How does an antibody grip a surface where greasy side chains lie among charges of both signs? This site on the POLO box domain of the Giardia intestinalis kinase PLK poses that problem: a binder must cover nonpolar surface while accommodating lysines, arginines and carboxylates that are costly to take out of water.

Target sequence: FLKKWKLYDDGTLCLLFNTKVFQVNFADHSKVVVAHRSVTFMSEKREIYTYPSEYLKDDRFSFKELRRRVDRARKYYEIIKA

Starting antibody Fv: VH: QVQLVQSGAEVKKPGASVKVSCKAFGYTFTENNIHWVRQAPGQGLEWVGWINPETGDTKYAQKFQGRVTMTRDTSISTAYMELSRLRSDDTAVYYCARQGSEFFSSALDVWGQGTMVTVSS VL: DIQMTQSPSSVSASVGDRVTIACRASQDIDYGLNWYQQRPGKAPQLLIYAATSLQSGVPSRFSGSGSGTDFTLTINSLQPEDFATYYCQQDYLNPLTFGGGTKLEIK

This is the structural model for those sequences.
Amino acid sequence: FLKKWKLYDDGTLCLLFNTKVFQVNFADHSKVVVAHRSVTFMSEKREIYTYPSEYLKDDRFSFKELRRRVDRARKYYEIIKA
Amino acid sequence: QVQLVQSGAEVKKPGASVKVSCKAFGYTFTENNIHWVRQAPGQGLEWVGWINPETGDTKYAQKFQGRVTMTRDTSISTAYMELSRLRSDDTAVYYCARQGSEFFSSALDVWGQGTMVTVSS
Amino acid sequence: DIQMTQSPSSVSASVGDRVTIACRASQDIDYGLNWYQQRPGKAPQLLIYAATSLQSGVPSRFSGSGSGTDFTLTINSLQPEDFATYYCQQDYLNPLTFGGGTKLEIK
């Protein structure tokens, strides 16, 4: 179920599930969940936003915080998959 | 065993339309986007667009917007690309290709054999 | 649109040589870079995804490196079957765009 995990010194927790889900719990208590075709951001105020992953391929997509969080998650993923 | 099989070569006159098919085997067709990429003789690769087979949603490169339509029939695991108002510079091999399932990636991990479309007056 | 510039456009090398092919993006694309091999008369095949990750079934003599704007494909110990054209491609933003290709000829 949980395939890999890593807890970083700054409190960031990365979780890789065998159900094709990758989750990052950031130190500020916000979260990003990356699934096959969707991305979900939960803010530190527990507001939840879910978008198709394809929206991030449009440079006019207006939700900059989500893009920033997904870019950070990608960097963590490149490390944990190795 | 994962495989994409395309329809056969087409010869068309300028102004006509062509519809190329791409049948998927060996995986769940609706799980992965299908992309279309073309290659003119002796030239490089050019992205045409993609379709999400689950939803029918599409994205086209701007140069093809208004001339290309991508569709699918999930009951036979088949994607289609129709290009209208053909002109001689549309002569190319048209490939369908599957987007892989790796996170954060749109890499095209399985390709069809290609369909030659020749447009000549 | 993100432009991808490949160099060189062609290269001749001998079996056993180490060959490098460069790809430059017109903007930062992070790790969003893929490499394909196309043998004459055949469809392209994925070699490397996410700049550095080797596709399943691809020989380990192929490797990718780089991030941001500058990327390299390396073939160690070149084999006769590596005669082909190589393309880089970005998948960071739509439209997906390819480099112009590098034709590898075996001496």

Every structure here, and every gain, loss or tie, is a computed estimate rather than a measurement. Numbering runs sequentially along each chain; binder residues carry VH or VL, and unprefixed contact partners belong to the target. Each variant is built on the best design so far, called the reference.

## Variant 1: VH N32H

Q: Does binding survive VH N32H intact?

A: Probably not: it is predicted to weaken, with some doubt. In CDR-H1, asparagine only grazes target R37, whereas histidine makes a backbone hydrogen bond to it. VH K59 gains a salt bridge with D58, but VL Y31 loses its backbone bond to R74. These mixed changes offer no clear explanation, and asparagine stays.

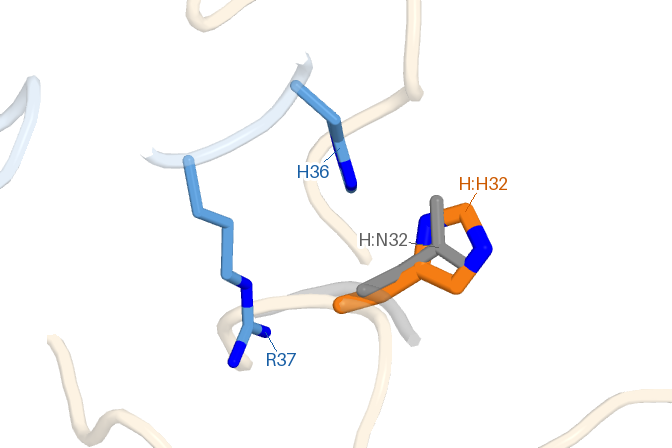
VH N32H beside target H36 and R37, with the old side chain gray, the new one orange and target residues blue. These views use one predicted model apiece and draw its polar contacts as dashes; the text goes by what most predictions agree on, which may be fewer bonds.

## Variant 2: VH F103W

Q: Where does VH F103W stand relative to the reference?

A: Behind it in predicted binding. This CDR-H3 phenylalanine nestles among target L16, K20, V21, F22, V34 and Y77. Tryptophan adds a hydrogen bond to the K20 backbone but gives up V34, and VH E102 loses its hydrogen bond to Y77. The larger ring may fit this mostly nonpolar patch poorly. The reference stands.

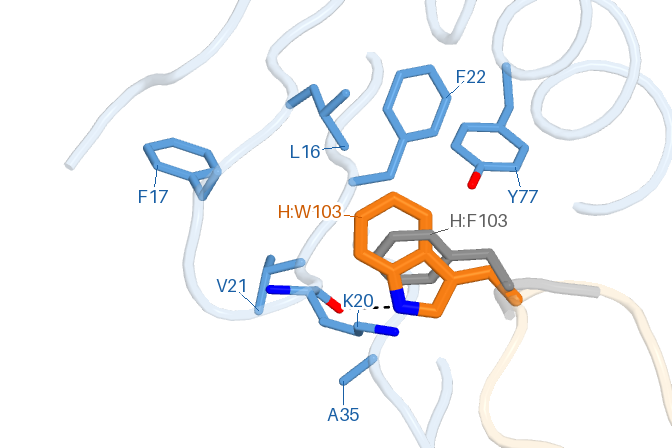
VH F103W among target L16, K20, F22 and Y77.

## Variant 3: VH E102F

Q: What effect does VH E102F have on affinity?

A: Predicted affinity decreases. The CDR-H3 glutamate rests against target Y77 and hydrogen-bonds to it, while phenylalanine finds no lasting partner. Hydrogen bonds from VH N33 to E54 and VH N52 to R37 also disappear. A polar anchor seems to be traded for an idle ring, so glutamate remains.

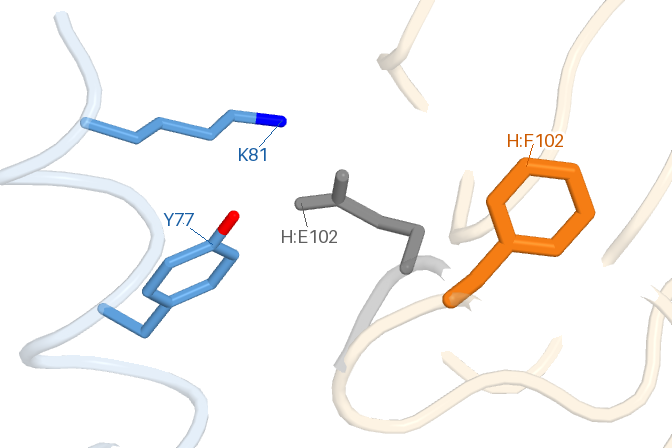
VH E102F near target Y77 and K81.

## Variant 4: VH F103L

Q: Is binding better after VH F103L, or not?

A: Far better, the prediction says, and this becomes the reference. Leucine keeps the ring's contacts with target K20, V21, F22, V34 and Y77, exchanging L16 for A35. Next door, VH E102 gains a salt bridge with K81, while VL Y31 now leans on R74 instead of hydrogen-bonding to it. A smaller, branched side chain plausibly lets CDR-H3 settle more comfortably against the target's strands.

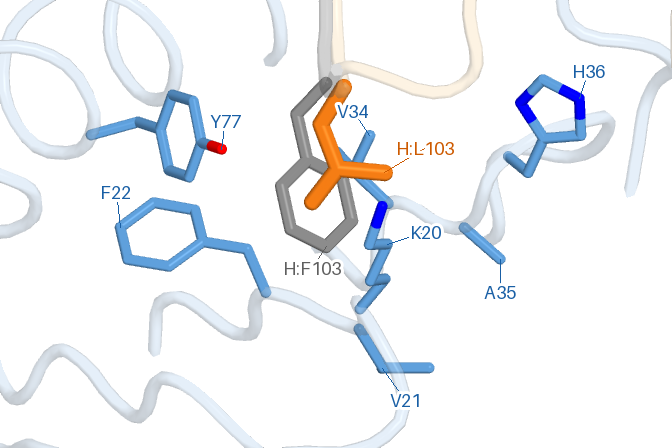
VH F103L among target K20, F22, V34, A35 and Y77.

## Variant 5: VH L103G

Q: Does VH L103G weaken or strengthen binding?

A: It weakens predicted binding. Glycine gives up leucine's packing and merely brushes target V34, A35, H36 and S53. VH E102 also loses its salt bridge with K81. Shrinking evidently has a limit, probably because the patch needs a side chain to cover it. Leucine is retained.

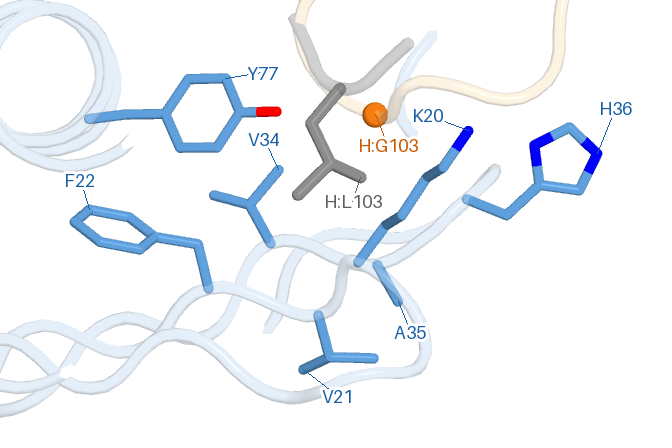
VH L103G with target F22, V34, A35 and H36.

## Variant 6: VH E31D

Q: Up, down or flat: how does VH E31D affect binding?

A: Flat, as computed. Either acid at this CDR-H1 position hydrogen-bonds to target H36 and R37 through its backbone, which likely explains why a side chain shorter by one carbon matters so little. The replacement is not carried forward.

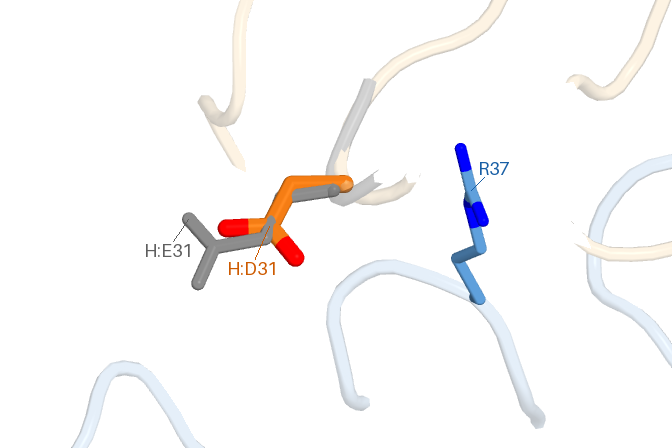
VH E31D beside target R37.

## Variant 7: VH P53Y

Q: Does binding survive VH P53Y intact?

A: Yes, it is predicted to stay about the same. The CDR-H2 proline hardly reaches target R37, and tyrosine makes no stable contact. R37 loses backbone bonds from VH T30 and VH E31, and its salt bridge shifts from VH E54 to VH E31, which also packs against it. These changes may cancel out. Proline stays.

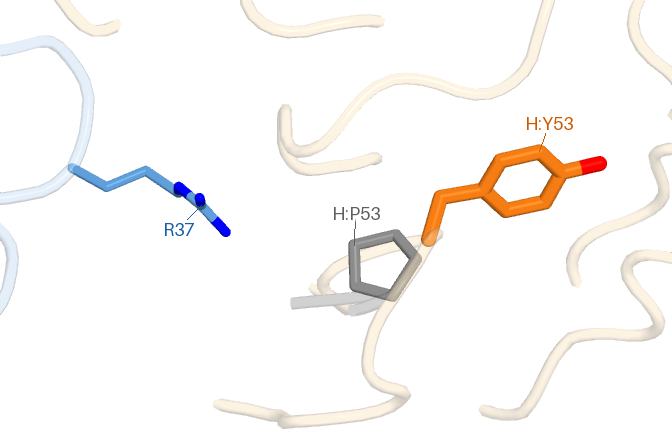
VH P53Y near target R37.

## Variant 8: VH L103T

Q: Where does VH L103T stand against the reference?

A: Level with it in modelled binding. Threonine covers less of the patch, lying against target K20 and V34, but adds a hydrogen bond to the K20 backbone. That bond may compensate for the lost packing, suggesting that moderate size matters more here than a purely hydrocarbon side chain. The reference keeps leucine.

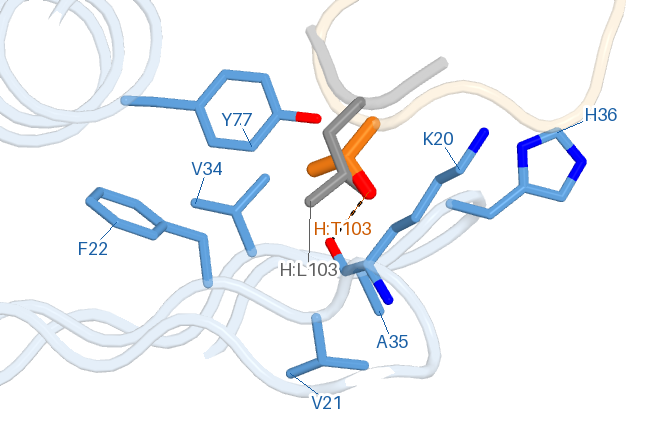
VH L103T among target K20, F22, V34 and Y77.

## Variant 9: VL N94T

Q: How does VL N94T change affinity for the target?

A: Computed affinity increases, making this the new reference. The CDR-L3 asparagine pairs backbone to backbone with target K57. Threonine preserves that bond and adds one from its hydroxyl to the K57 backbone. K57 also gains a salt bridge with VL D91 and a backbone bond from VH F104, while VH N52 bonds to E54. The short hydroxyl side chain may help organize both chains around this lysine.

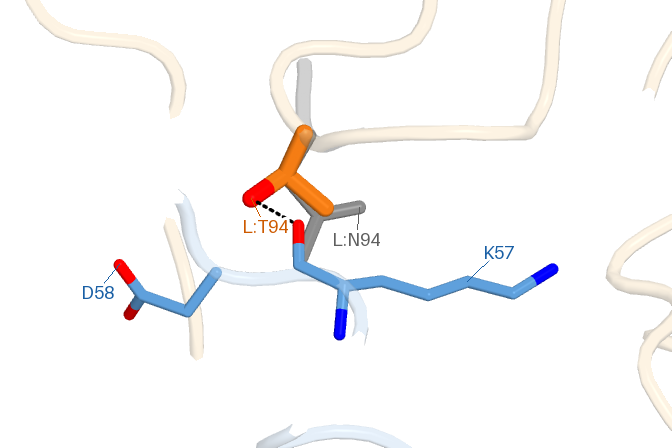
VL N94T beside target K57 and D58.

## Variant 10: VL Y92N

Q: Is binding better after VL Y92N, or not?

A: No, it is predicted to be slightly worse. The CDR-L3 tyrosine lies against target D71 and hydrogen-bonds to it. Asparagine, apparently too short to do either, only skims K57 and R74. A new salt bridge between VL D91 and R74 may soften the loss. Tyrosine is kept.

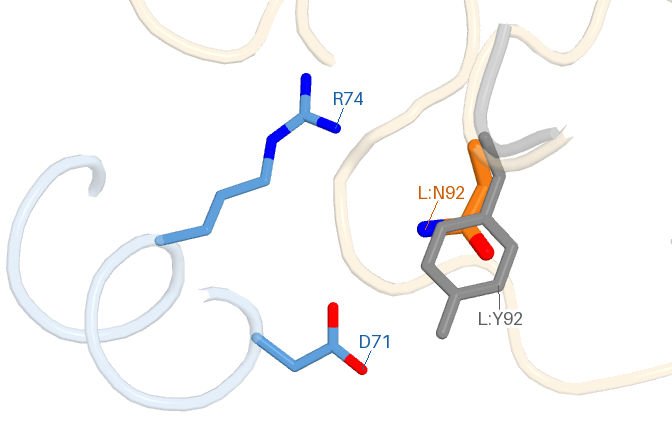
VL Y92N near target D71 and R74.

## Variant 11: VL D30I

Q: Does VL D30I weaken or strengthen binding?

A: It slightly strengthens predicted binding and joins the reference. The CDR-L1 aspartate forms a salt bridge with target K75, but acidic D71 lies one helical turn away. Isoleucine rests against both, and VL D91 gains a salt bridge with R74. Nonpolar packing may be worth a little more than an ion pair made so near another negative charge.

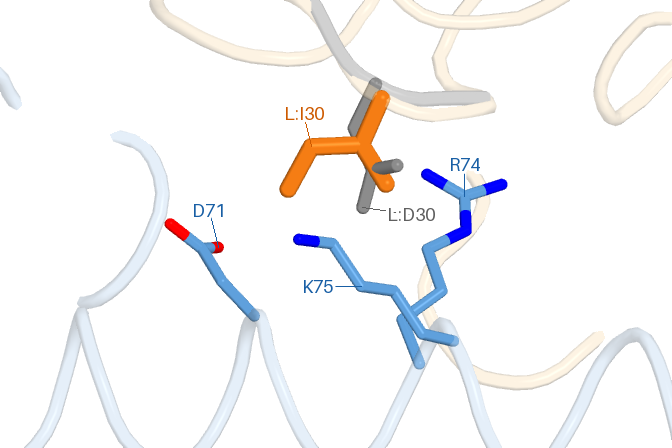
VL D30I with target D71, R74 and K75.

## Variant 12: VH E31D

Q: Up, down or flat: how does VH E31D affect binding in the current reference?

A: Flat again, by prediction. The backbone bonds to target H36 and R37 persist, so the length of this acid appears just as unimportant alongside the VL replacements. Glutamate stays.

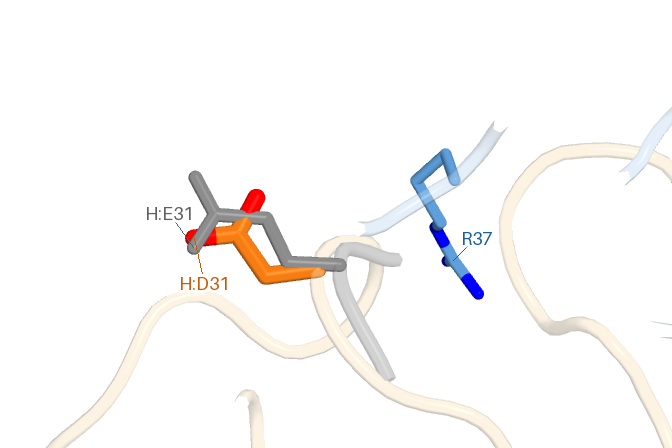
VH E31D next to target R37.

## Variant 13: VL Y92E

Q: Does binding survive VL Y92E intact?

A: No, it is expected to weaken. Glutamate forms a salt bridge with target R74, but replaces tyrosine's hydrogen bond and packing at D71 with a nearby like charge. VL I30 also loses contact with D71. Repulsion and lost packing probably outweigh the new ion pair, and the reference is unchanged.

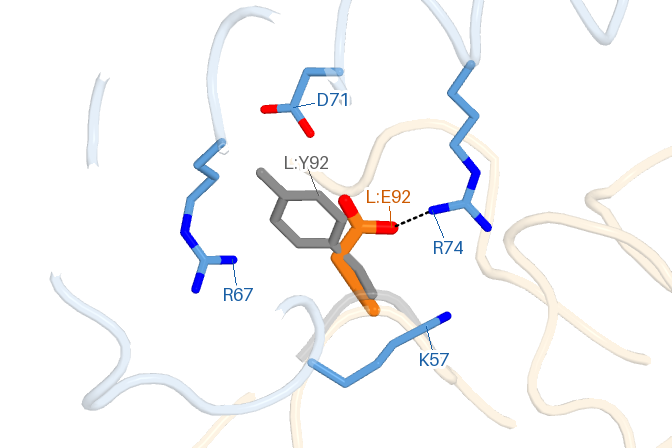
VL Y92E among target K57, R67, D71 and R74.

## Variant 14: VH S105T

Q: Where does VH S105T stand relative to the reference?

A: Level with it in predicted binding. Serine and threonine at this CDR-H3 position both make only glancing contact with target K57 and R74, so the extra methyl group seems to have little to act on. Serine remains.

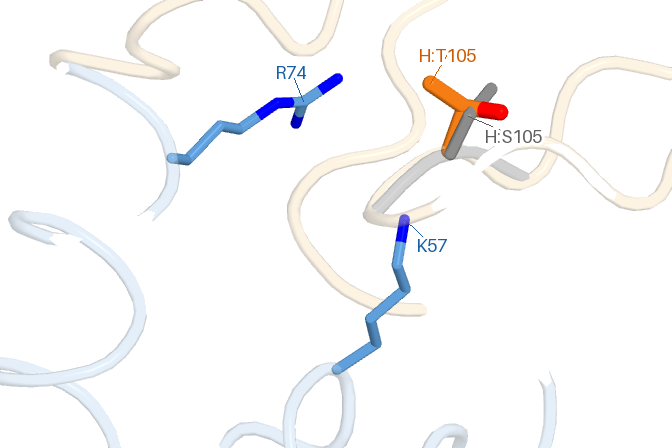
VH S105T near target K57 and R74.

## Variant 15: VH S106G

Q: What does VH S106G do to affinity?

A: It has no discernible effect on computed affinity. The CDR-H3 serine hydrogen-bonds to target K57, which glycine scarcely touches. The bond may be dispensable because CDR-L3 already holds that lysine. The replacement is not adopted.

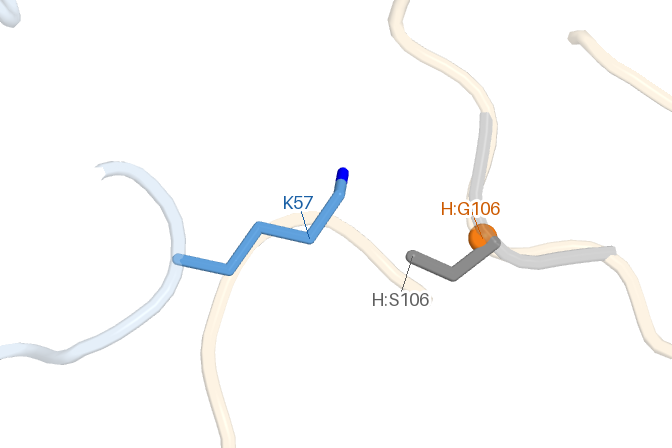
VH S106G beside target K57.

## Variant 16: VL L93Q

Q: Is binding better after VL L93Q, or not?

A: Not better; the prediction is essentially unchanged. The CDR-L3 leucine lies against target K57 and D59, and glutamine keeps only D59. VL D91 loses its salt bridge with K57, perhaps offset by new hydrogen bonds from VH D57 to Y55 and from the VL Y92 backbone to R67. Leucine stays.

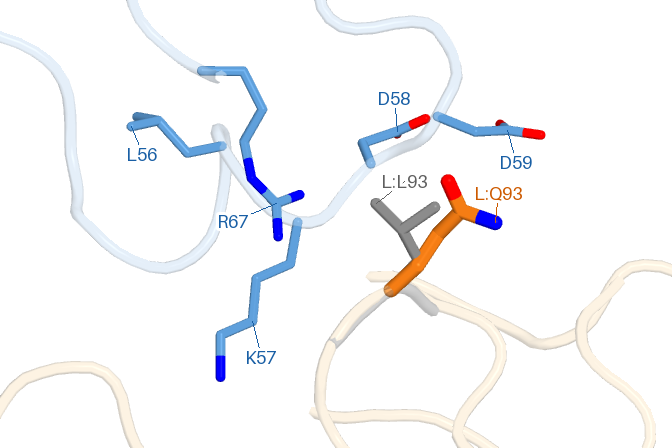
VL L93Q with target K57, D59 and R67.

## Variant 17: VH L103F

Q: Does VH L103F weaken or strengthen binding?

A: It weakens modelled binding, so leucine is retained. Phenylalanine touches the same target residues, including F22, V34 and Y77, so its own contacts do not explain the drop. Elsewhere, VH S101 loses contact with H36 and VL I30 with D71, hinting that the bulkier ring alters how the antibody sits.

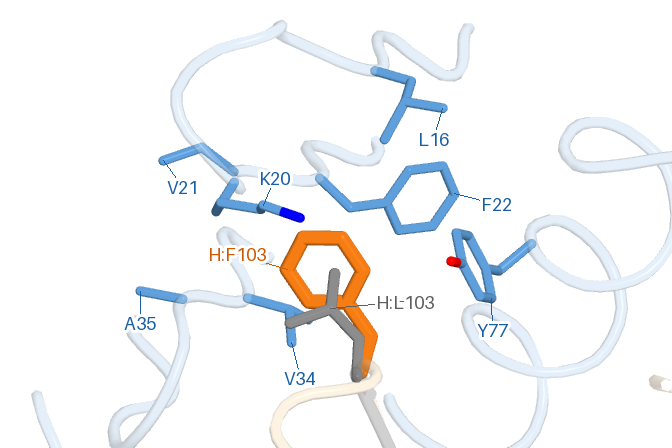
VH L103F among target L16, F22, V34, A35 and Y77.

## The resulting design

The best design combines VH F103L + VL N94T + VL D30I and is predicted to bind far better than the start.

Its sequence: VH: QVQLVQSGAEVKKPGASVKVSCKAFGYTFTENNIHWVRQAPGQGLEWVGWINPETGDTKYAQKFQGRVTMTRDTSISTAYMELSRLRSDDTAVYYCARQGSELFSSALDVWGQGTMVTVSS VL: DIQMTQSPSSVSASVGDRVTIACRASQDIIYGLNWYQQRPGKAPQLLIYAATSLQSGVPSRFSGSGSGTDFTLTINSLQPEDFATYYCQQDYLTPLTFGGGTKLEIK

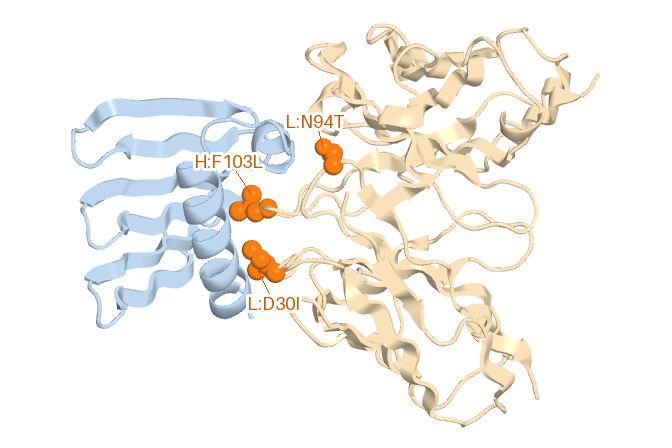
The final complex, with the target pale blue, the binder pale orange and side chains that differ from the start as orange spheres.

What does this target want from a binder? The predictions favor a nonpolar core from CDR-H3, with VH F104 against target F22, V34 and the helix spanning V70 to Y77. Beside it, VH 103 does best with a medium-sized, branched side chain, leucine or threonine, while aromatic rings and glycine fare worse.

Around that core, they favor glutamate at VH 102 for target Y77 and K81, threonine at VL 94 for the K57 backbone, tyrosine at VL 92 for D71 and, by a small margin, isoleucine at VL 30 across D71 and K75. In the modelled complex, VL D91 pairs with K57 and R74, and the CDR-H1 backbone holds H36 and R37.

VH 31, 53, 105 and 106 and VL 93 tolerate the replacements tried. The predictions argue against phenylalanine at VH 102, probably against histidine at VH 32, mildly against asparagine at VL 92, and plainly against glutamate there, next to the negative charge of target D71.